# Fitting a nanobody to ribosomal protein eL38

A serine sits at the tip of a helix in eL38, between a glutamine and a loop with consecutive prolines. This patch of a eukaryotic large ribosomal subunit protein is the target for our nanobody. Every structure and binding change here comes from prediction, with nothing measured at the bench.

Target sequence: MPKQITEIKDFLVLARRKDAKIVKIKKNSLNVKFKVRCSRYLFTLVVNDKDKAEKLKQSLPPGIQVIELK

Starting nanobody: QVQLVESGGGLVQAGDSLRLSCAASGLTLSSFNVGWFRQAPGREREFVASITLLDFIYYGTDSVKGRFAISRDNAKNTMYLQMNSLKPEDTAVYYCAALTTIGGRMIVDYWGQGTQVTVSS

Predicted starting complex, target first:
Amino acid sequence: MPKQITEIKDFLVLARRKDAKIVKIKKNSLNVKFKVRCSRYLFTLVVNDKDKAEKLKQSLPPGIQVIELK
Amino acid sequence: QVQLVESGGGLVQAGDSLRLSCAASGLTLSSFNVGWFRQAPGREREFVASITLLDFIYYGTDSVKGRFAISRDNAKNTMYLQMNSLKPEDTAVYYCAALTTIGGRMIVDYWGQGTQVTVSS
Repeated sequence: MPKQITEIKDFLVLARRKDAKIVKIKKNSLNVKFKVRCSRYLFTLVVNDKDKAEKLKQSLPPGIQVIELK
Repeated sequence: QVQLVESGGGLVQAGDSLRLSCAASGLTLSSFNVGWFRQAPGREREFVASITLLDFIYYGTDSVKGRFAISRDNAKNTMYLQMNSLKPEDTAVYYCAALTTIGGRMIVDYWGQGTQVTVSS
């Protein structure tokens, strides 16, 4: 079930969970979307600032699998 | 030229605290993820702690979490590792590092020279 979250810190808390295996990243023309599945929910963070999105990529938990989509 | 210089290591007793410092020159620490690694004799270098560009903090093991605290002072271009409740198994050379994270993997761009921490029982 999709859920949109608005704060970077909340996304990173979710990404640190033991059941978070993969973060998917999609660059769109106007934003960057970060997705993580925890349990039965798919959480999406939309980042409008491309520089902030790049810093978030660098702040993902070590060891999590990251897939960048076209 | 880029230099990362650790200080604050030494010989201490089990249960003691130490604060390691890592001063940077030739780079701006706030532009990097930064971290601490350690290497005990005969072992591979292991991840201890990191702080990211967004100030999020990660620790390498649960035994370090709660005893060690990483921080940085961007105004002084310096990062720190506060090490409390030290144990003999914490004995190692401690290295600071400037990092890039790619695909969830940490890549060390610059290593410090290392500082020895020895914890006697």

Numbering is sequential along each chain and follows no antibody scheme. In the starting model, CDR2 surrounds that serine, the target's Ser59, while CDR1 and CDR3 meet its neighbour Gln58. Each design makes one replacement in the parent sequence, the best nanobody so far.

## 1. Leu99→Ile

Problem: What does Leu99→Ile do at the start of CDR3?

Solution: It is predicted to be neutral. Neither isomer makes lasting contact with the target, and the parent sequence keeps leucine.

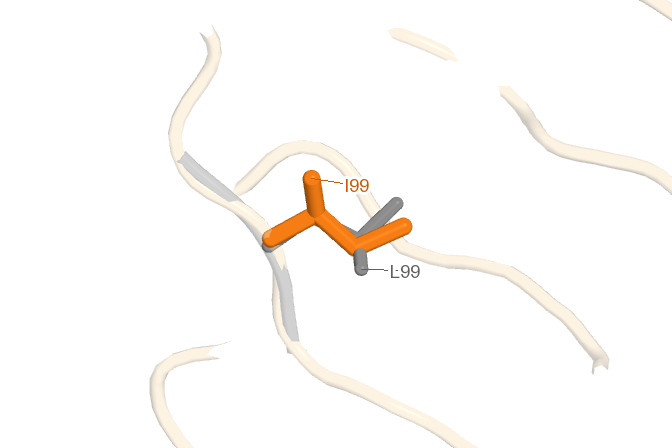
Leu99→Ile, with the old side chain gray and the new one orange; target residues, blue in close-ups, are too distant to appear here. Dashes in these pictures mark polar contacts in a single prediction; the text follows the consensus of the predictions, so the two can differ.

## 2. Leu53→Ile

Problem: How does the same swap fare in CDR2, as Leu53→Ile?

Solution: Predicted affinity rises, and Ile53 joins the parent sequence. Like leucine, it rests against the target's Lys55 and Gln58, while the binder's Leu54 loses contact with target Leu56. Branching nearer the backbone may suit this helix surface, but the contacts do not explain the gain.

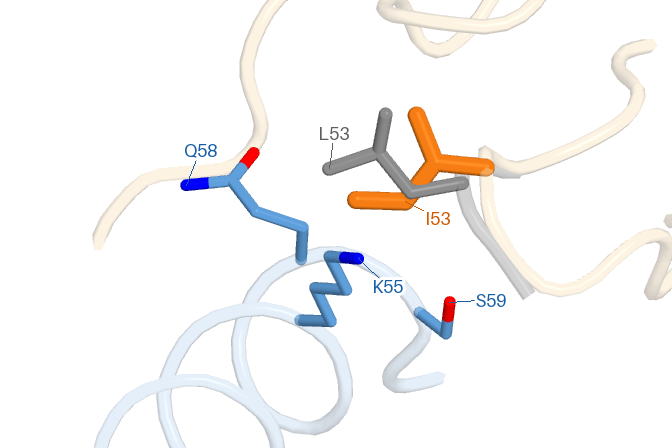
Leu53→Ile beside the target's Lys55, Gln58 and Ser59.

## 3. Gly103→Asn

Problem: What happens when Gly103→Asn adds a polar side chain to CDR3?

Solution: Computed binding holds about steady, so glycine stays. Glycine grazes the target's Ile64 and Val66, whereas asparagine settles against Val66. The binder's Phe47 also loses contact with target Pro62, possibly offsetting any benefit.

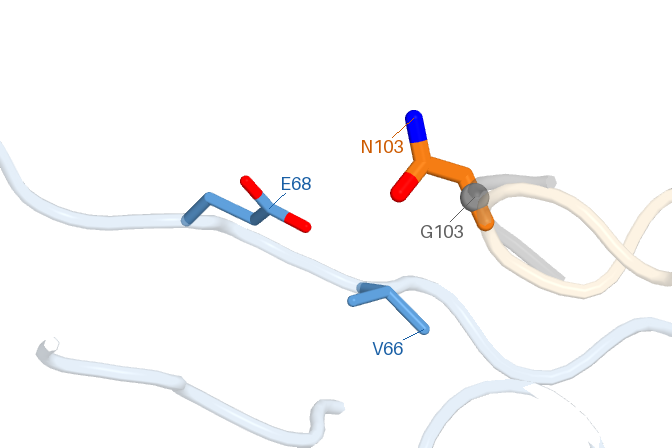
Gly103→Asn near the target's Val66 and Glu68.

## 4. Tyr58→Ile

Problem: How does Tyr58→Ile, trading a CDR2 ring for a branched chain, turn out?

Solution: Predicted affinity falls sharply, and tyrosine stays. It lies against the target's Arg16, Leu60, Pro61 and Pro62 and hydrogen-bonds to the backbone of Ser59. The isoleucine design cannot be placed reliably, perhaps because it lacks both the hydroxyl and the flat face that suits proline rings.

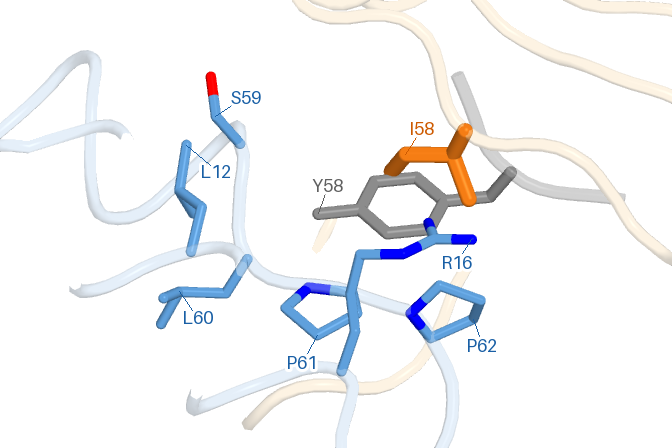
Tyr58→Ile with the target's Arg16, Ser59, Leu60, Pro61 and Pro62.

## 5. Leu54→Thr

Problem: What follows when Leu54→Thr makes a CDR2 side chain smaller and more polar?

Solution: The calculation strongly disfavors it, so leucine remains. Leucine nestles against the target's Lys55 and Ser59, while threonine yields no trustworthy binding geometry. The helix probably needs a longer nonpolar group to cover it.

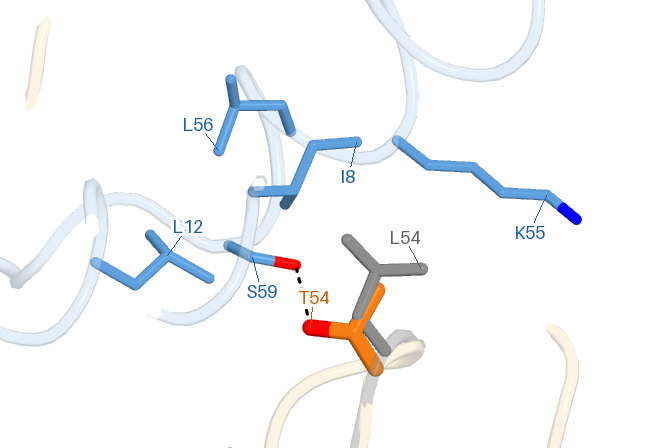
Leu54→Thr among the target's Ile8, Leu12, Lys55, Leu56 and Ser59.

## 6. Tyr58→Phe

Problem: What is the effect of Tyr58→Phe, which removes only a hydroxyl from CDR2?

Solution: Computed binding goes down, and the parent sequence stands. Phenylalanine still covers the target's Leu60, Pro61 and Pro62, but gives up the Ser59 hydrogen bond and the Arg16 contact. The binder's Phe56 picks up that arginine, while its Phe47 leaves target Pro62. The penalty is milder than with isoleucine, suggesting that ring and hydroxyl both contribute.

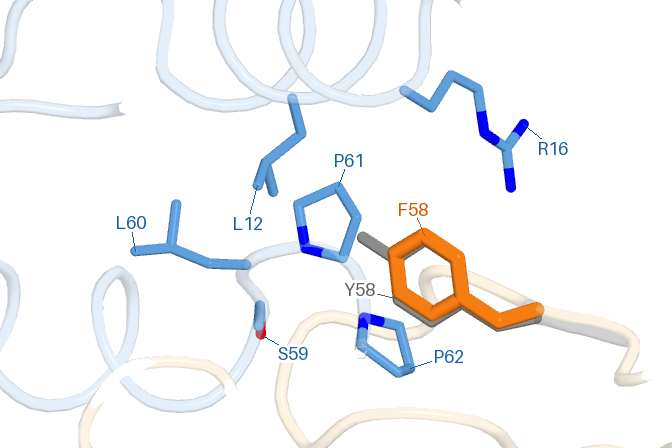
Tyr58→Phe facing the target's Arg16, Ser59, Leu60, Pro61 and Pro62.

## 7. Ile53→Gln

Problem: How does CDR2 respond to the flexible amide of Ile53→Gln?

Solution: The replacement is predicted to be deleterious and is dropped. Isoleucine sits snugly on the target's Lys55 and Gln58, but glutamine only brushes these and Ser59. A nonpolar group likely makes a better partner for the carbon stems of lysine and glutamine.

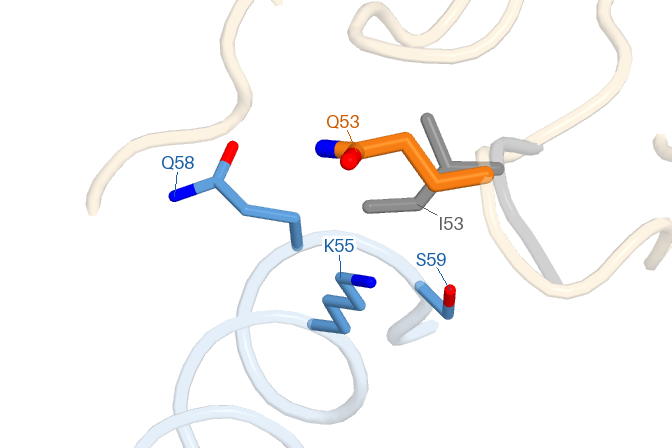
Ile53→Gln next to the target's Lys55, Gln58 and Ser59.

## 8. Leu54→Trp

Problem: What comes of enlarging a CDR2 hydrophobe with Leu54→Trp?

Solution: This design comes out far behind in the prediction and is set aside. Leucine's fit against the target's Lys55 and Ser59 gives way to an uncertain placement. Since the smaller threonine also fares badly, size and shape appear to matter alongside hydrophobicity.

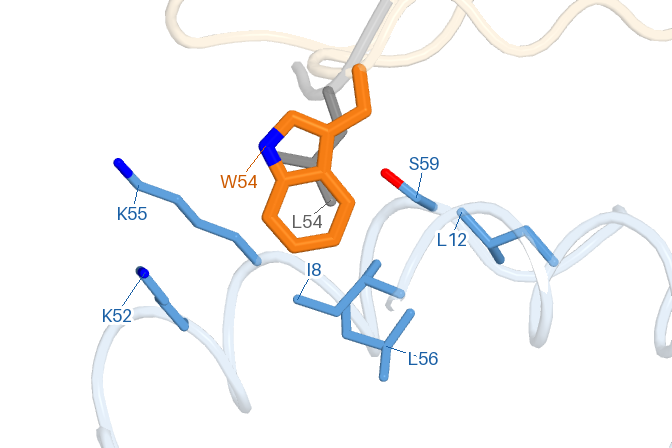
Leu54→Trp with the target's Ile8, Leu12, Lys52, Lys55, Leu56 and Ser59.

## 9. Thr52→Ile

Problem: Where does Thr52→Ile lead, keeping a branched shape in CDR2 while making it nonpolar?

Solution: Computed binding goes down steeply, so threonine is retained. It both touches and hydrogen-bonds to the target's Ser59, whereas the isoleucine design finds no dependable arrangement. Added bulk and the loss of the serine's polar partner are both plausible causes.

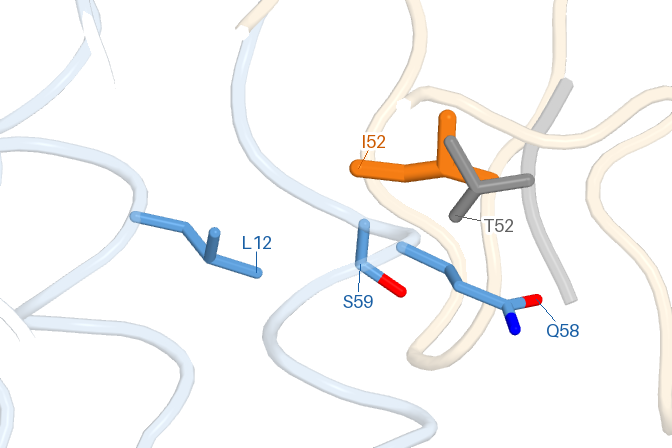
Thr52→Ile near the target's Leu12, Gln58 and Ser59.

## 10. Gly103→Phe

Problem: What does an aromatic ring do in CDR3, through Gly103→Phe?

Solution: Predicted affinity hardly moves, and glycine is kept. Where glycine skims the target's Ile64 and Val66, phenylalanine lies on Val66 and Glu68. As with asparagine, extra contact at this edge of the site brings no clear reward.

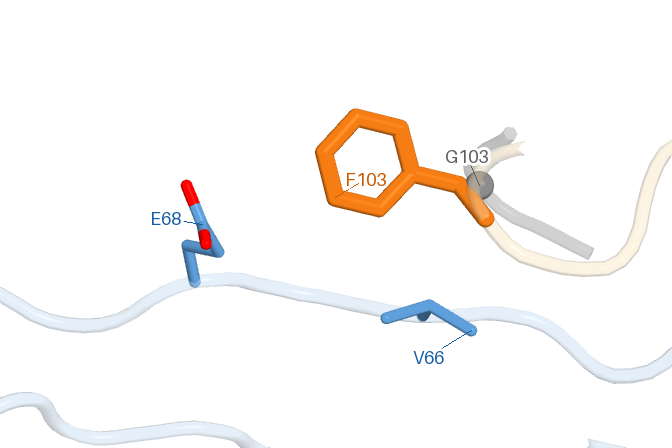
Gly103→Phe beside the target's Val66 and Glu68.

## 11. Ile53→Tyr

Problem: How does an aromatic ring fare in CDR2, through Ile53→Tyr?

Solution: It is predicted to be highly deleterious, and isoleucine stays. The parent's contacts with target Lys55 and Gln58 have no reliable counterpart, because the new complex is too uncertain to read. With the glutamine result, this points to a preference for a compact aliphatic side chain.

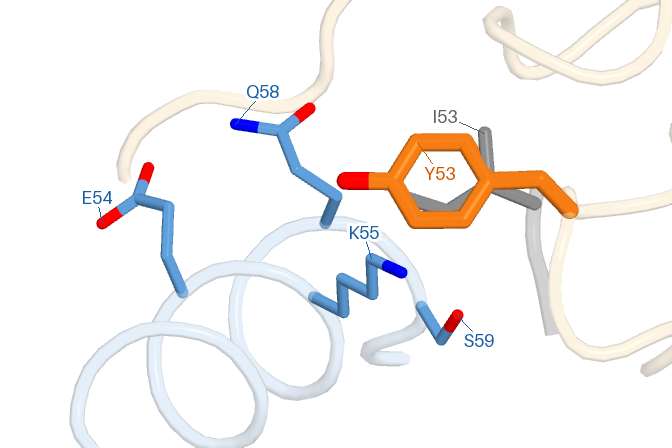
Ile53→Tyr alongside the target's Glu54, Lys55, Gln58 and Ser59.

## 12. Thr101→Arg

Problem: What happens when Thr101→Arg puts a long, charged side chain in CDR3?

Solution: The design comes out about level in the prediction and is not adopted. Arginine preserves threonine's packing and backbone hydrogen bond with target Gln58. It adds hydrogen bonds to the target backbone at Lys57, Leu60 and Pro61, and leans on Lys57, Leu60 and Val66.

Elsewhere, the backbone of binder Leu54 gains a bond to target Ser59, but binder Gly104 loses its backbone bond to target Gly63. That loss, or the cost of burying a charge, may cancel the gains.

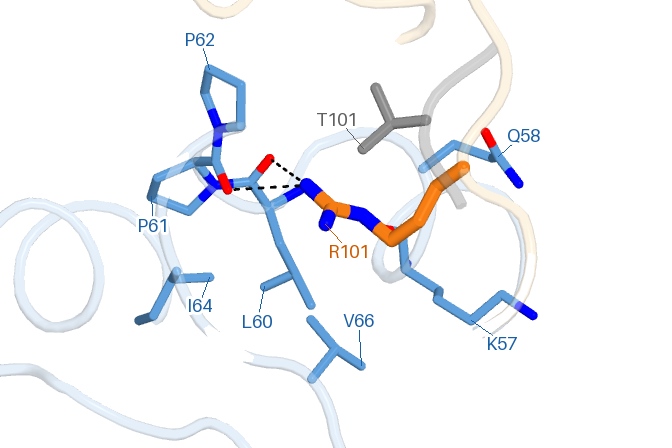
Thr101→Arg among the target's Lys57, Gln58, Leu60, Pro61 and Val66.

## 13. Asn33→Thr

Problem: What does Asn33→Thr, an exchange of polar residues, do in CDR1?

Solution: Predicted affinity falls, so asparagine remains. It hydrogen-bonds to the backbone of target Gln58, a residue that threonine scarcely reaches. The binder's Thr101 also stops packing against that glutamine. Threonine is probably too short to stand in for the amide.

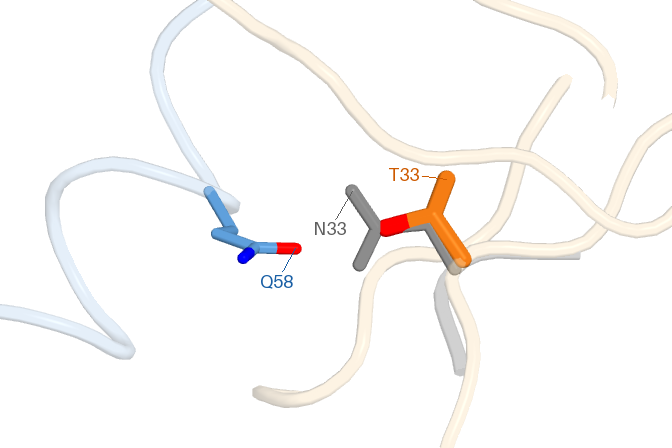
Asn33→Thr next to the target's Gln58.

## 14. Tyr58→Lys

Problem: How does Tyr58→Lys, bringing a flexible cation to CDR2, work out?

Solution: It is heavily disfavored by the calculation, and tyrosine is kept. No credible complex emerges. Lysine has no ring to lay over the target's Pro61 and Pro62, and its charge may be repelled by target Arg16.

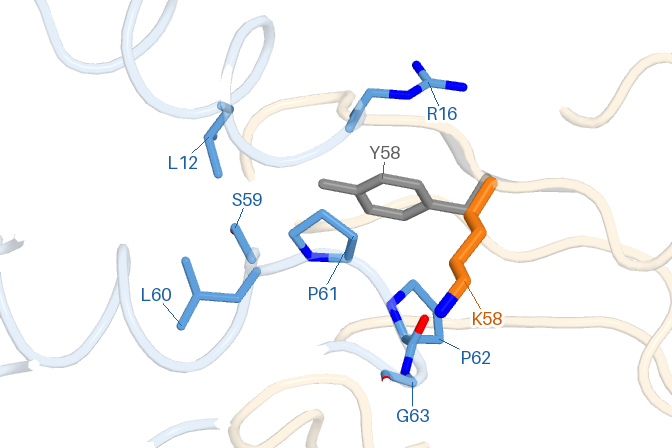
Tyr58→Lys, laid onto the parent's pose, with the target's Arg16, Ser59, Leu60, Pro61 and Pro62.

## 15. Thr100→Arg

Problem: What is the result of adding positive charge to CDR3 with Thr100→Arg?

Solution: Computed binding goes up, and Arg100 enters the parent sequence. Both old and new residues make only glancing contact with the target's Gln58, so the contacts leave this gain unexplained.

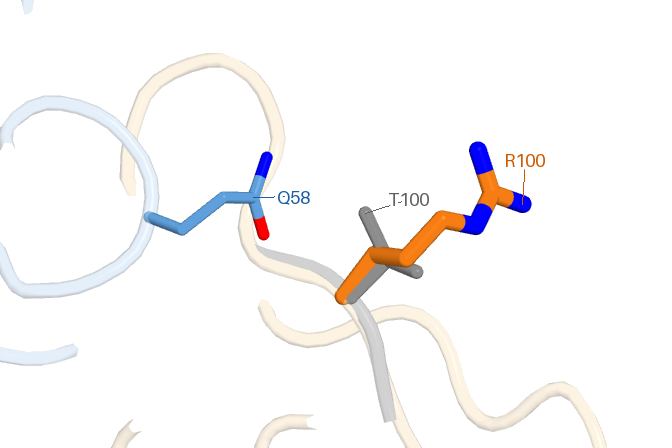
Thr100→Arg near the target's Gln58.

## 16. Leu54→Ser

Problem: What does the small hydroxyl side chain of Leu54→Ser do in CDR2?

Solution: Predicted affinity falls a long way, and leucine stays. Serine only skims the target's Lys55 and Ser59, which leucine covers, and the binder's Thr101 loses its packing on target Gln58. The position again seems to need a medium-sized hydrophobe.

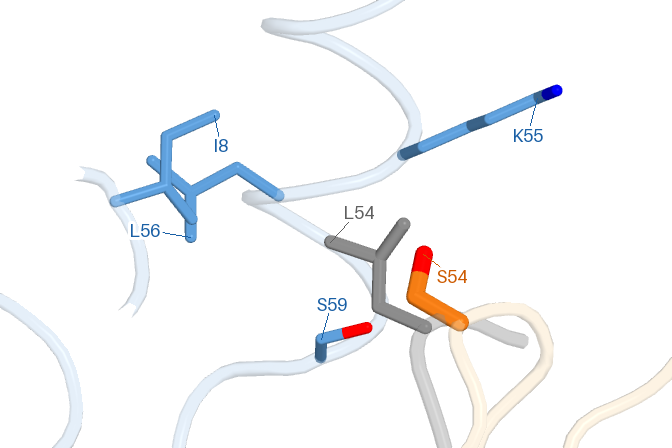
Leu54→Ser with the target's Ile8, Lys55, Leu56 and Ser59.

## 17. Thr101→Leu

Problem: How does CDR3 respond to the longer, nonpolar side chain of Thr101→Leu?

Solution: The replacement is predicted to be beneficial and is carried forward. Leucine retains threonine's packing and backbone hydrogen bond with target Gln58 and extends to target Leu60. The binder's Phe56 also gains contact with target Ile8. Arginine reaches Leu60 too, so leucine's advantage may lie in doing so without a charge and with binder Gly104 still bonded.

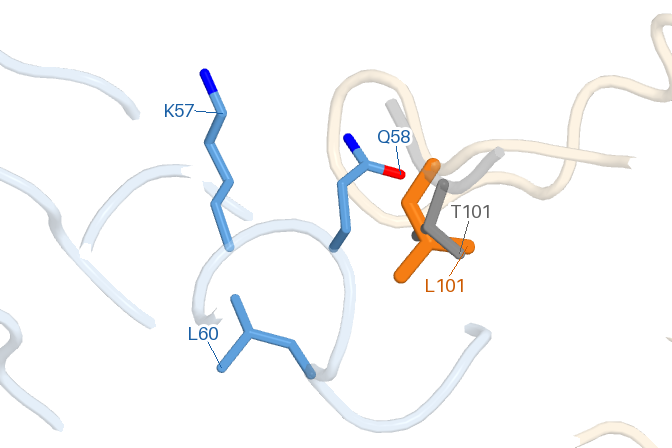
Thr101→Leu beside the target's Lys57, Gln58 and Leu60.

## What eL38 wants from a binder

The best design is Leu53→Ile + Thr100→Arg + Thr101→Leu. It comes out far ahead of the start in the prediction, although confidence in its modelled interface is only moderate.

Final sequence: QVQLVESGGGLVQAGDSLRLSCAASGLTLSSFNVGWFRQAPGREREFVASITILDFIYYGTDSVKGRFAISRDNAKNTMYLQMNSLKPEDTAVYYCAALRLIGGRMIVDYWGQGTQVTVSS

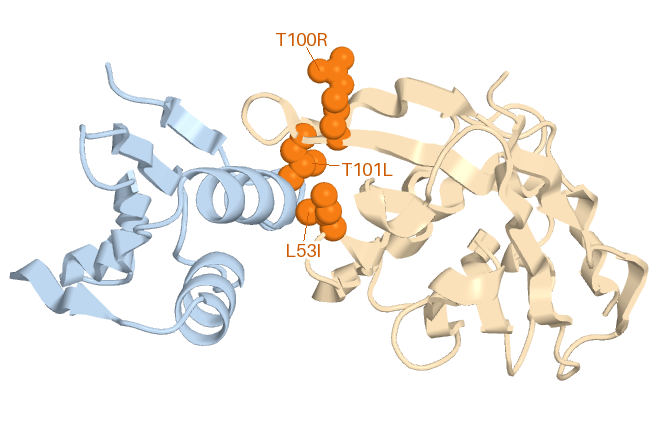
The whole final complex, with the target pale blue, the binder pale orange and the side chains that differ from the start as orange spheres.

The predictions favor a closely fitted CDR2 around the end of the target helix. On the binder, that means Thr52 to hydrogen-bond with target Ser59, and the aliphatic pair Ile53 and Leu54 to rest on target Lys55. Binder position 58 does best with tyrosine, whose ring covers the proline loop while its hydroxyl reaches the target backbone.

Around this core, the calculation prefers binder Asn33 for its bond to the backbone of target Gln58, and binder Leu101 for nonpolar contact with target Leu60. It also favors arginine at binder position 100, for no evident structural reason, and is indifferent to the replacements tried at 99 and 103. The binder's framework Lys65 lies near the like-charged target Arg16, a possible liability that no design tests.

The predictions argue against polar or bulky aromatic residues at binder positions 53 and 54, a larger hydrophobe at 52, a shorter side chain at 33, and losing either the ring or the hydroxyl at 58.